# A nanobody against a DUF4258 domain-containing protein

A single histidine, set in a helix alongside lysine and arginine, is the most distinctive residue of this site on a DUF4258 domain-containing protein. The site also takes in neighboring strands and loops.

Target sequence: MPVVITEHARKRLNQKRQENISTSDIIEAASGIPGHIPSATRFRGFVAKSGRVFDIVAKDIPGRRLVVTVIGK

Starting nanobody: EVQLVESGGGVVQPGGSLRLSCAASGFTDDILESYWYRQAAGIERELIASIDDDGDTDYVDSVKGRFTISRDNSENTMYLQMNSLRAEDTGLYYCAREDLSGLEHEPFDDSAFEYWGQGTLVTVSS

The predicted pose of the binder on its target:
């Protein structure tokens, strides 16, 4: 199932708080979440290649997994 | 119904301090992150500070060390302590927040998952 990073999530990724977290980190994190995500849900504690810890909010729609925001920790 | 009300703005001399408050009511879901923005005349609204549900904070460089965002969990109230104010800090200050229910609606439309107050005016003048 393809992962799509929304415009909102890309905007957040460009903020300084999300420094050292890449789009590839986010796609990998979202792809690893098992099961169906029927509503916007926060998933905590992913580790970027840089070592940064981050959370994402994701939601499934037909044929796609959306990353709707990212929260650098 | 979610409502945000800013207060605490006013007129202050350069080098002075103000404390802004943002009172929140009507929330039905978990808050993910809360923000302070400011808008000077002729400029787009600028994010200046954030605090998430774990208490982690972030600031833009222009306010770092001078402004402190904080939250009183028991009162659903967020604060911005502004010290060492400068003329360039003059503007309309807005609080905003993001929660999960906002992220359900139109996930491609940023305006749909943030709640905004009406703003409080800060004027720094000699």
């Amino acid at each position: 199932m393809p992962v799509v990073i929304t415009e909102h999530a890309r905007k957040r990724l460009n903020q300084k708080r999300q420094e050292n977290i890449s789009t590839s980190d986010i796609i990998e994190a979202a792809s690893g979440i098992p099961g169906h995500i029927p509503s916007a849900t926060r998933f905590r504690g992913f580790v970027a290649k840089s070592g940064r810890v981050f959370d994402i909010v994701a939601k499934d729609i037909p044929g796609r997994r959306l990353v709707v925001t990212v929260i650098g920790k | 119904e979610v409502q945000l009300v800013e207060s605490g703005g006013g007129v202050v001399q350069p080098g002075g301090s103000l404390r802004l408050s943002c009172a929140a009511s009507g929330f039905t879901d978990d808050i993910l992150e809360s923000y302070w923005y400011r808008q000077a005349a002729g400029i787009e609204r600028e994010l200046i500070a954030s605090i998430d549900d774990d208490g982690d904070t972030d600031y833009v460089d222009s306010v770092k060390g001078r402004f402190t965002i904080s939250r009183d969990n028991s009162e659903n109230t967020m604060y911005l302590q502004m010290n060492s104010l400068r003329a360039e800090d003059t503007g309309l200050y807005y609080c905003a927040r993001e929660d999960l229910s906002g992220l359900e609606h139109e996930p491609f439309d940023d305006s749909a998952f943030e709640y905004w107050g009406q703003g409080t005016l800060v004027t720094v003048s000699s």

Every effect on binding described here comes from computation rather than experiment, as does every structure. Numbering runs sequentially along each chain and follows no antibody scheme. Each trial mutates the best design so far, called the reference, and is compared with it. The first reference is the starting nanobody, which the calculation cannot place reliably on the target.

## CDR3 and the target's strands

Trial 1 changes binder Ile31 to Lys in CDR1, with Leu100 to Trp and Phe108 to Glu in CDR3, and is predicted to be tolerated, without gain. Trp100 rests against target Ala40, Val57 and Thr69, but Glu108 only grazes target Glu7 and Lys31 finds no lasting partner. The mutations are not kept.

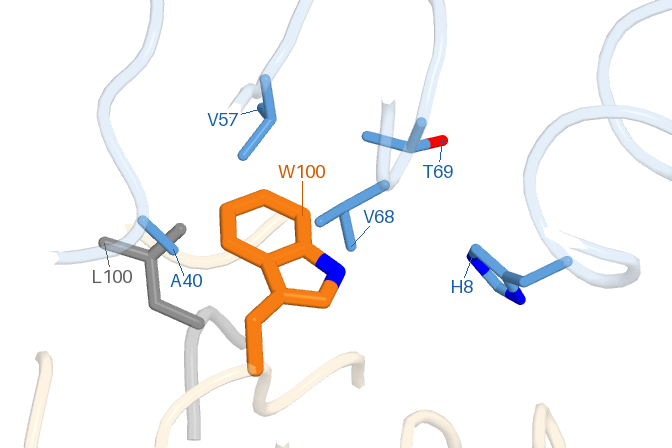
Leu100 to Trp near target Ala40, Val57 and Thr69, with the old binder laid onto the new pose, the old side chain gray, the new one orange and target residues blue. In every panel, a dashed line is a polar contact in that particular model; the description keeps to bonds found in a majority of the models.

Trial 2 pairs Leu100 to Trp with Asp110 to Leu, and the calculation is indifferent. Both mutations add nonpolar surface to CDR3, yet the nanobody still has no dependable placement, so there are no contacts to interpret.

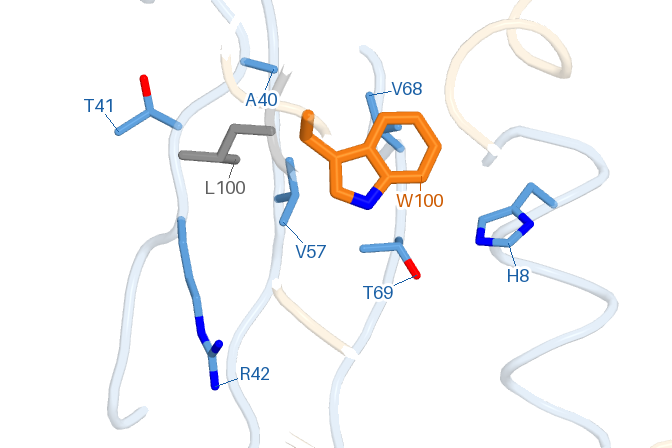
Leu100 to Trp, with target His8, Ala40, Arg42 and Val57.

Leu103 to Met, Phe113 to Ser and Glu114 to Thr, in trial 3, are predicted to be neutral together. The binding geometry remains uncertain, and the starting nanobody stays the reference.

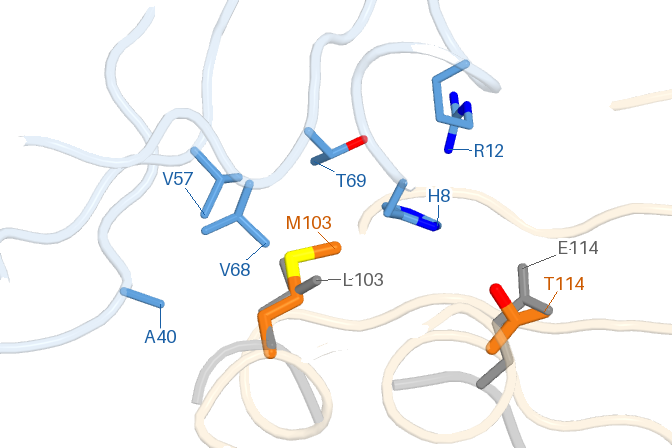
Leu103 to Met and Glu114 to Thr, with target His8, Arg12 and Val68.

In trial 4, Thr57 to Ser in CDR2 and Asp110 to Gly leave predicted binding about where it was. Ser57 just brushes target Arg17, as Gly110 does target Glu7. These small residues offer little surface to bury, and neither is retained.

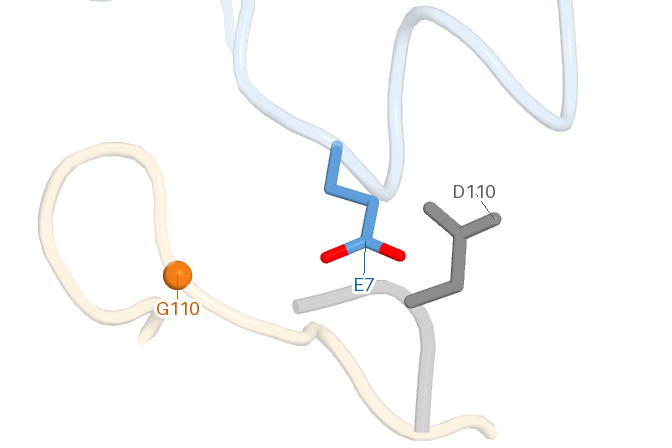
Asp110 to Gly beside target Glu7, with the old binder laid onto the new pose.

Trial 5 combines Leu103 to Phe with Phe108 to Glu and is predicted to strengthen binding. A defined complex emerges, with Phe103 lying against target His8, Val68 and Thr69, and Glu108 forming a salt bridge to target Arg64. A flat aromatic ring suits both the histidine and the small strand residues. Glu108 brought no gain in trial 1, which hints at a role for Phe103 without isolating it. This design becomes the reference.

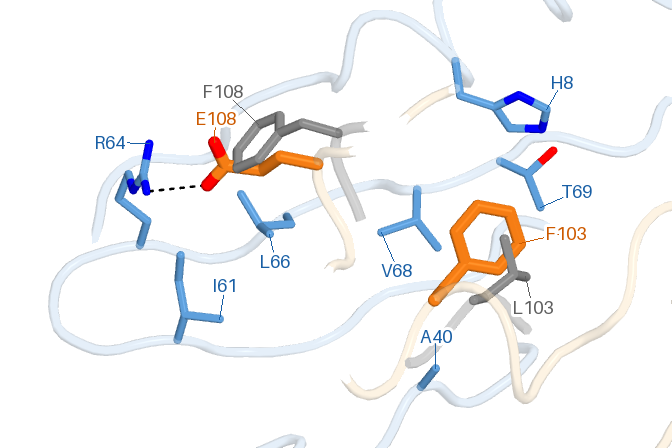
Leu103 to Phe and Phe108 to Glu, with target His8, Arg64, Val68 and Thr69.

## The binder's acids and their basic partners

Trial 6, Asp58 to Tyr in CDR2 with Glu104 to Arg in CDR3, is predicted to be tolerated. Tyr58 still leans on target Arg17 but lacks the aspartate's hydrogen bond to its backbone. Glu104 bonds to target Ser39, Ala40 and Lys59, whereas Arg104 hardly reaches Lys59. The contacts do not explain why these losses cost so little. The reference is unchanged.

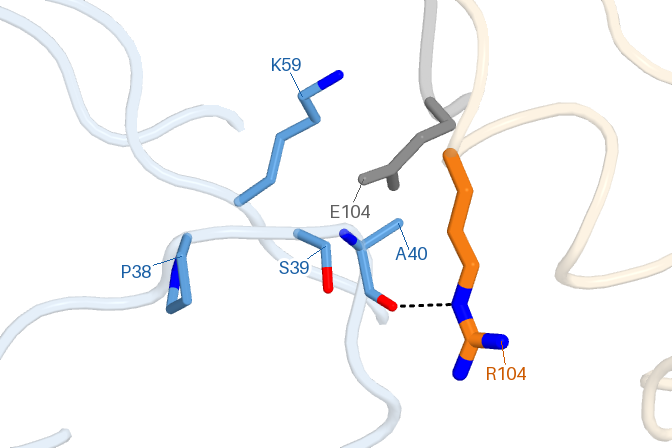
Glu104 to Arg, with target Ser39, Ala40 and Lys59.

Trial 7 introduces Asp54 to Glu, Glu98 to His and Glu104 to Trp, a set predicted to be damaging. In the reference, Asp54 pairs with target Arg44 and Lys73, while Glu98 pairs with target Arg12 and hydrogen-bonds to His8 and Thr69. The mutant can no longer be placed reliably and is dropped. Removing two acids from opposite a basic surface is a plausible cause.

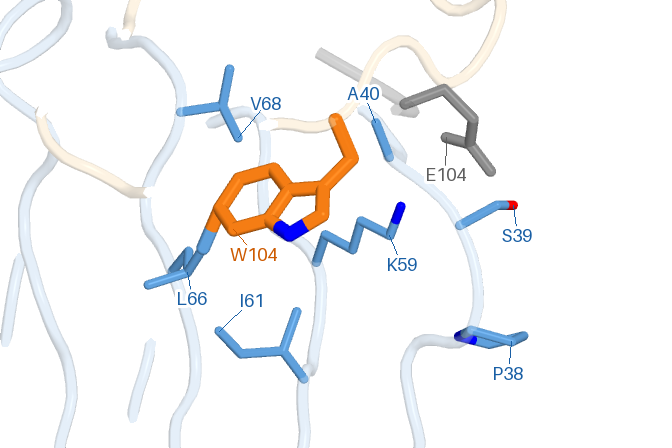
Glu104 to Trp, with target Ser39, Ala40, Lys59 and Ile61.

Glu98 to Asp and Asp109 to Gly, the CDR3 mutations of trial 8, are favored by the calculation. The shorter Asp98 gives up target Thr69 but keeps the hydrogen bond to His8 and the salt bridge to Arg12. Position 109 has no steady contact before or after. Framework Tyr37 gains a hydrogen bond to target Arg12, and the Phe103 backbone gains one to target Lys59, although salt bridges elsewhere lapse. A better-fitting acid or a more flexible loop may be responsible, and both mutations enter the reference.

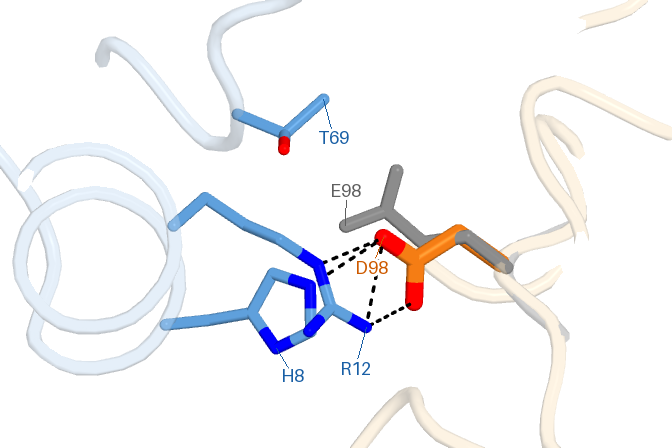
Glu98 to Asp, with target His8, Arg12 and Thr69.

## CDR1 and the surface around target Val57

Trial 9 joins Leu100 to Trp with His105 to Pro and is predicted to weaken binding. Trp100 covers only what leucine covers, target Ala40 and Val57. Pro105 reaches target Ile61, where histidine has no steady contact, but Phe103 comes away from target His8 and Thr69. The new rings may disturb the loop between them, and the pair is set aside.

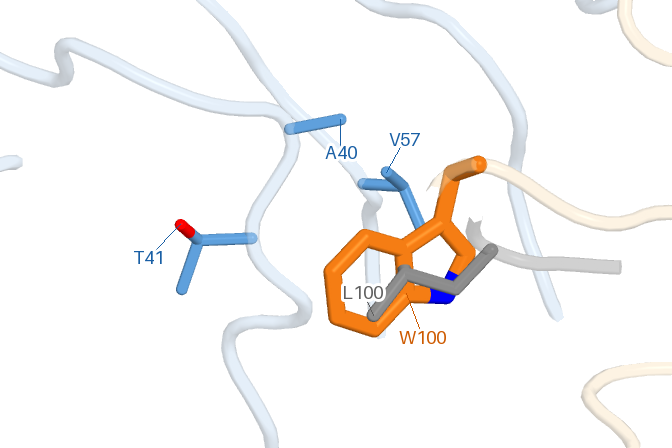
Leu100 to Trp, with target Ala40, Thr41 and Val57.

In trial 10, Leu32 to Ala, Leu100 to Trp and Ser111 to Asp are disfavored by the calculation. The nanobody shifts on the target: Ala32 lacks leucine's contact with target Val57, and position 100 moves from target Ala40 and Val57 to Val68 and Thr69. Asp111, replacing an unengaged serine, lands near the like charge of target Glu7, and Phe103 again leaves target His8 and Thr69. New salt bridges to target Arg42 apparently fail to compensate, so the reference stands.

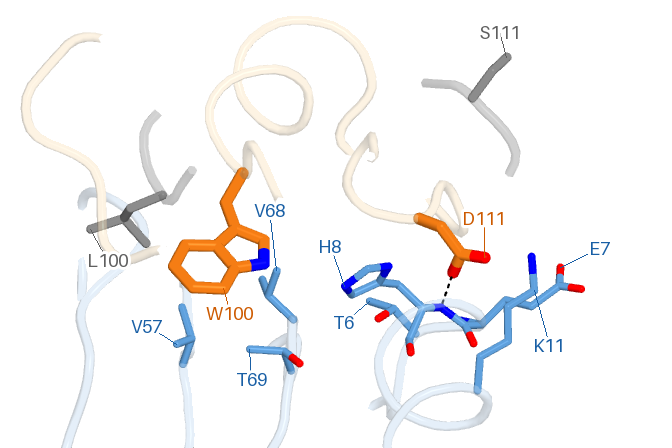
Leu100 to Trp and Ser111 to Asp near target Glu7, Val68 and Thr69, with the old binder laid onto the new pose.

For trial 11, Glu33 to Ile with Asp98 to Pro, the prediction is weaker binding. Ile33 stays against target Arg17 but cannot keep the glutamate's salt bridge. Pro98 loses the bonds to target His8 and Arg12, a likely cost of removing the carboxylate that faces the helix. The design is discarded.

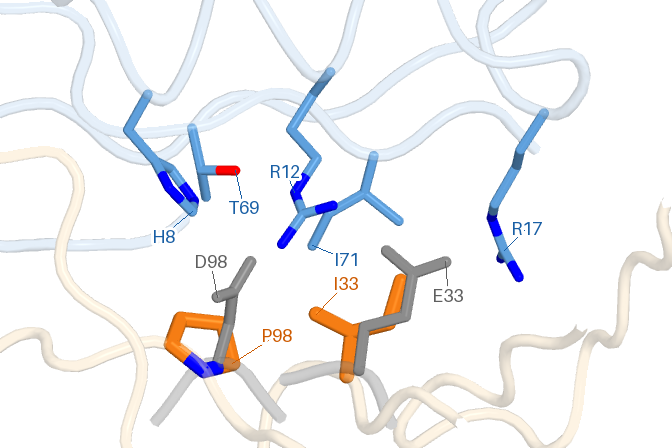
Glu33 to Ile and Asp98 to Pro, with target His8, Arg12 and Arg17.

Trial 12 brings together Asp30 to Asn, Glu33 to Ile and His105 to Pro, and is predicted to be advantageous. Position 30 stays out of steady contact. Ile33 again retains only packing against target Arg17, which gains a hydrogen bond from binder Ser50. Pro105, unlike histidine, settles on target Ala40 and Val68 and makes a backbone hydrogen bond to Lys59. All three mutations pass into the reference. Since Ile33 is acceptable here, Pro98 looks the likelier liability in trial 11.

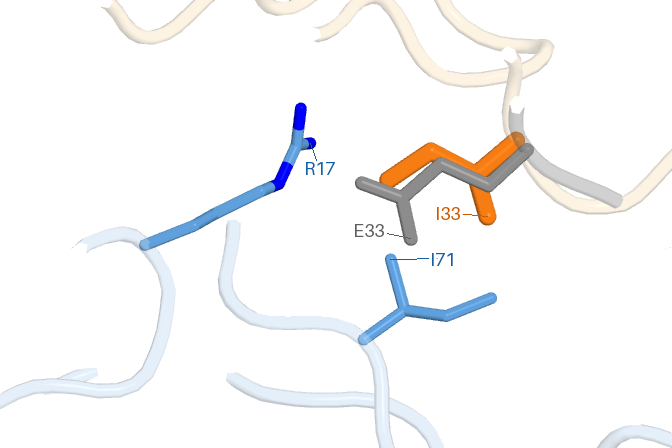
Glu33 to Ile, with target Arg17 and Ile71.

Ile31 to Lys, Leu100 to Trp and Ser111 to Asp make up trial 13, which is predicted to strengthen binding. Leu100 by now only skims target Ala40 and Val57, whereas the broad indole of Trp100 spans both, along with Arg42, Thr69 and Ile71. Position 111 trades a glancing contact with target His8 for a salt bridge to Lys11, and Lys31 just reaches target Arg42. This design becomes the reference. Trp100 and Asp111 have different partners than in trial 10, suggesting that their value depends on how the surrounding loops position them.

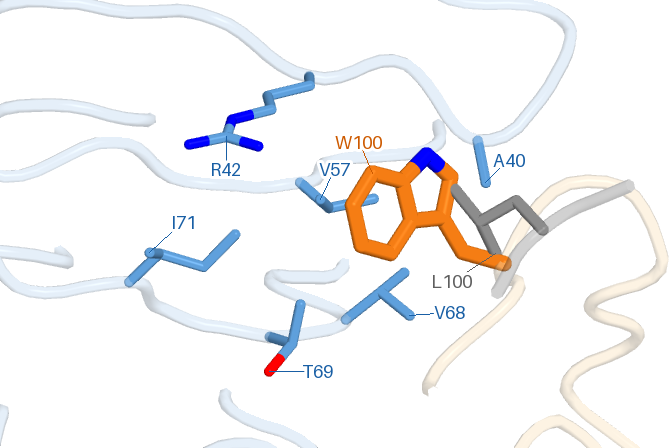
Leu100 to Trp, with target Ala40, Arg42, Val57, Thr69 and Ile71.

## The target's helix and Arg17 loop

Trial 14, Asp58 to Tyr with Gly102 to Leu, is predicted to be severely damaging. In the reference, Asp58 forms a salt bridge with target Lys16 and a hydrogen bond to the Arg17 backbone. Tyr58 keeps only the packing against that arginine, which also loses contacts from binder Ile33 and Asp56. Leu102, like glycine, has no steady partner, but could restrict the shape of CDR3. Neither mutation is kept.

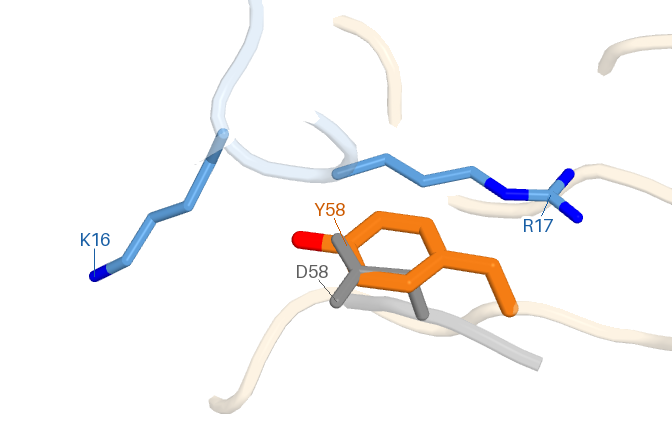
Asp58 to Tyr, with target Lys16 and Arg17.

Tyr59 to Glu, Asp98 to Tyr and Asp110 to Tyr, in trial 15, are strongly disfavored by the calculation. No reliable complex remains, and the reference holds. There, Tyr59 scarcely meets target Lys16, but Asp98 engages target His8 and Arg12, and Asp110 nestles against target Thr6, Glu7 and His8, bonding to the backbone of the latter two. Bulky tyrosines probably cannot reproduce these close polar fits.

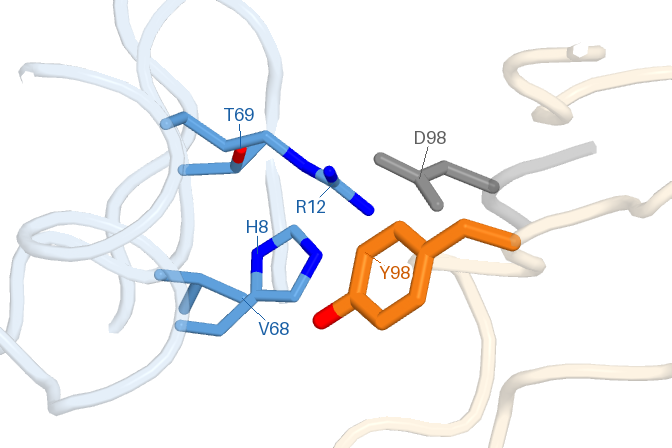
Asp98 to Tyr, with target His8, Arg12, Val68 and Thr69.

Trial 16 changes Ile33 to Val, Asp58 to Tyr and Asp110 to Gly, and is predicted to weaken binding greatly. Val33 keeps target Ile71 but falls short of Arg17. Tyr58 lies against target Lys16 and Arg17 without the aspartate's polar bonds, and Gly110 lets go of the helix. Gly110 was tolerated in trial 4, perhaps because there was then no settled interface to lose. The reference is retained.

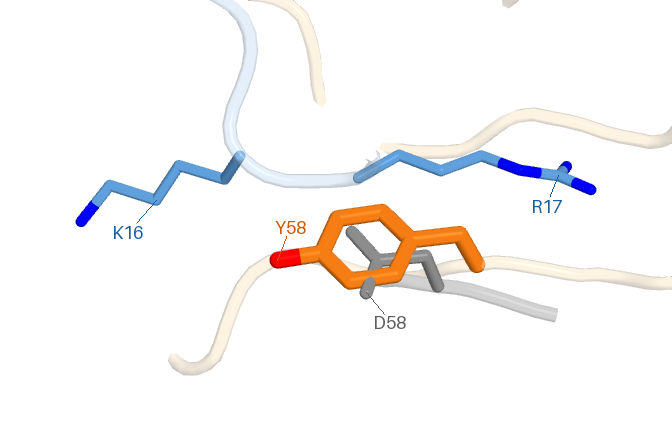
Asp58 to Tyr, shown beside target Lys16 and Arg17.

With Tyr35 to Trp in CDR1 and Phe113 to Ser in CDR3, trial 17 is predicted to be highly damaging. Trp35 contacts target Arg12 and Arg17 but loses the tyrosine's hydrogen bond to Arg12. Ser113 only grazes target His8 and Val68, which the phenyl ring covers. Either loss could matter, and the pair is rejected.

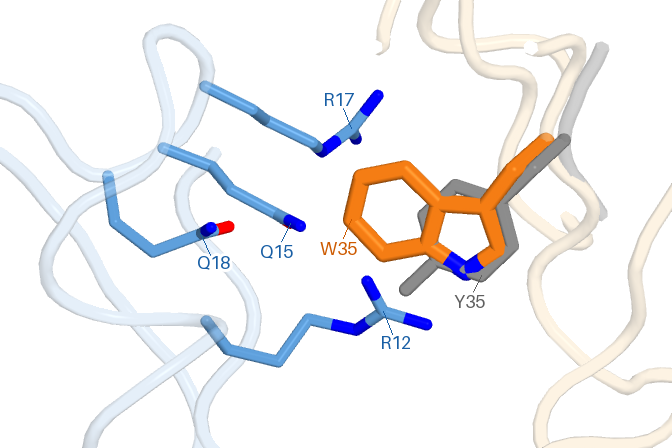
Tyr35 to Trp, with target Arg12, Gln15 and Arg17.

In trial 18, Asp53 to Glu and Asp58 to Ala, both in CDR2, are predicted to weaken binding. Glu53 preserves the salt bridges to target Arg42 and Arg44. Ala58 still touches target Arg17 but bonds to neither its backbone nor Lys16. That seems the likelier cost, even though binder Asp61 picks up the lysine. The mutations are not adopted.

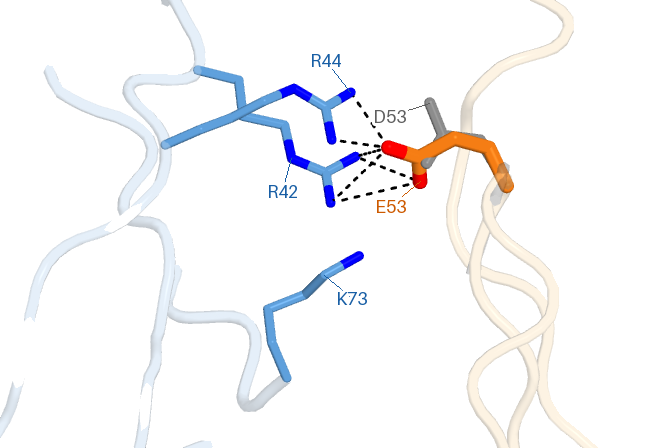
Asp53 to Glu, with target Arg42, Arg44 and Lys73.

## The whole interface

The best design overall comes from trial 13. It has a confidently modelled interface and is predicted to bind far better than the start. Its new residues are Asn30, Lys31, Ile33, Asp98, Trp100, Phe103, Pro105, Glu108, Gly109 and Asp111.

Final sequence: EVQLVESGGGVVQPGGSLRLSCAASGFTDNKLISYWYRQAAGIERELIASIDDDGDTDYVDSVKGRFTISRDNSENTMYLQMNSLRAEDTGLYYCARDDWSGFEPEPEGDDAFEYWGQGTLVTVSS

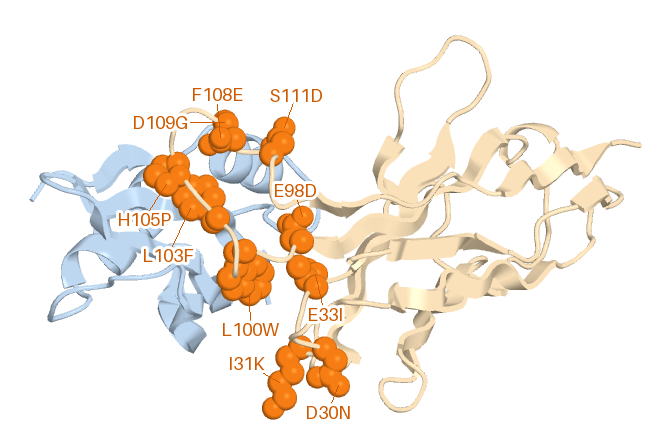
The final complex, with the target pale blue, the binder pale orange and side chains that differ from the start as orange spheres.

Every trial combines mutations, so preferences at single positions are inferences. On the target's strands and adjoining Ala40, the predictions favor nonpolar rings from CDR3: Trp100 over target Val57, Thr69 and Ile71, Phe103 on target Ala40 and Val68, Pro105 against target Ile61 and Leu66, and Phe113 beside target His8 and Val68. Binder Ile33 extends this packing to target Arg17.

Around that patch, they favor acids facing the target's basic residues. Along the helix, binder Asp98 and Glu114 engage target His8 and Arg12, Asp111 pairs with target Lys11, and Asp110 bonds to the backbone, while binder Tyr35 and Tyr37 hydrogen-bond to target Arg12. In CDR2, aspartates 52 to 54 meet target Arg42, Arg44 and Lys73, and Asp56 and Asp58 hold the target loop bearing Lys16 and Arg17.

Once these contacts are in place, the predictions argue against replacing the short acids at binder positions 58, 98 and 110 with uncharged side chains, or giving up Tyr35 and Phe113 together. They also caution against an acid left unpaired beside target Glu7, and favor tryptophan at position 100 only where the neighboring loops let it spread across the strands.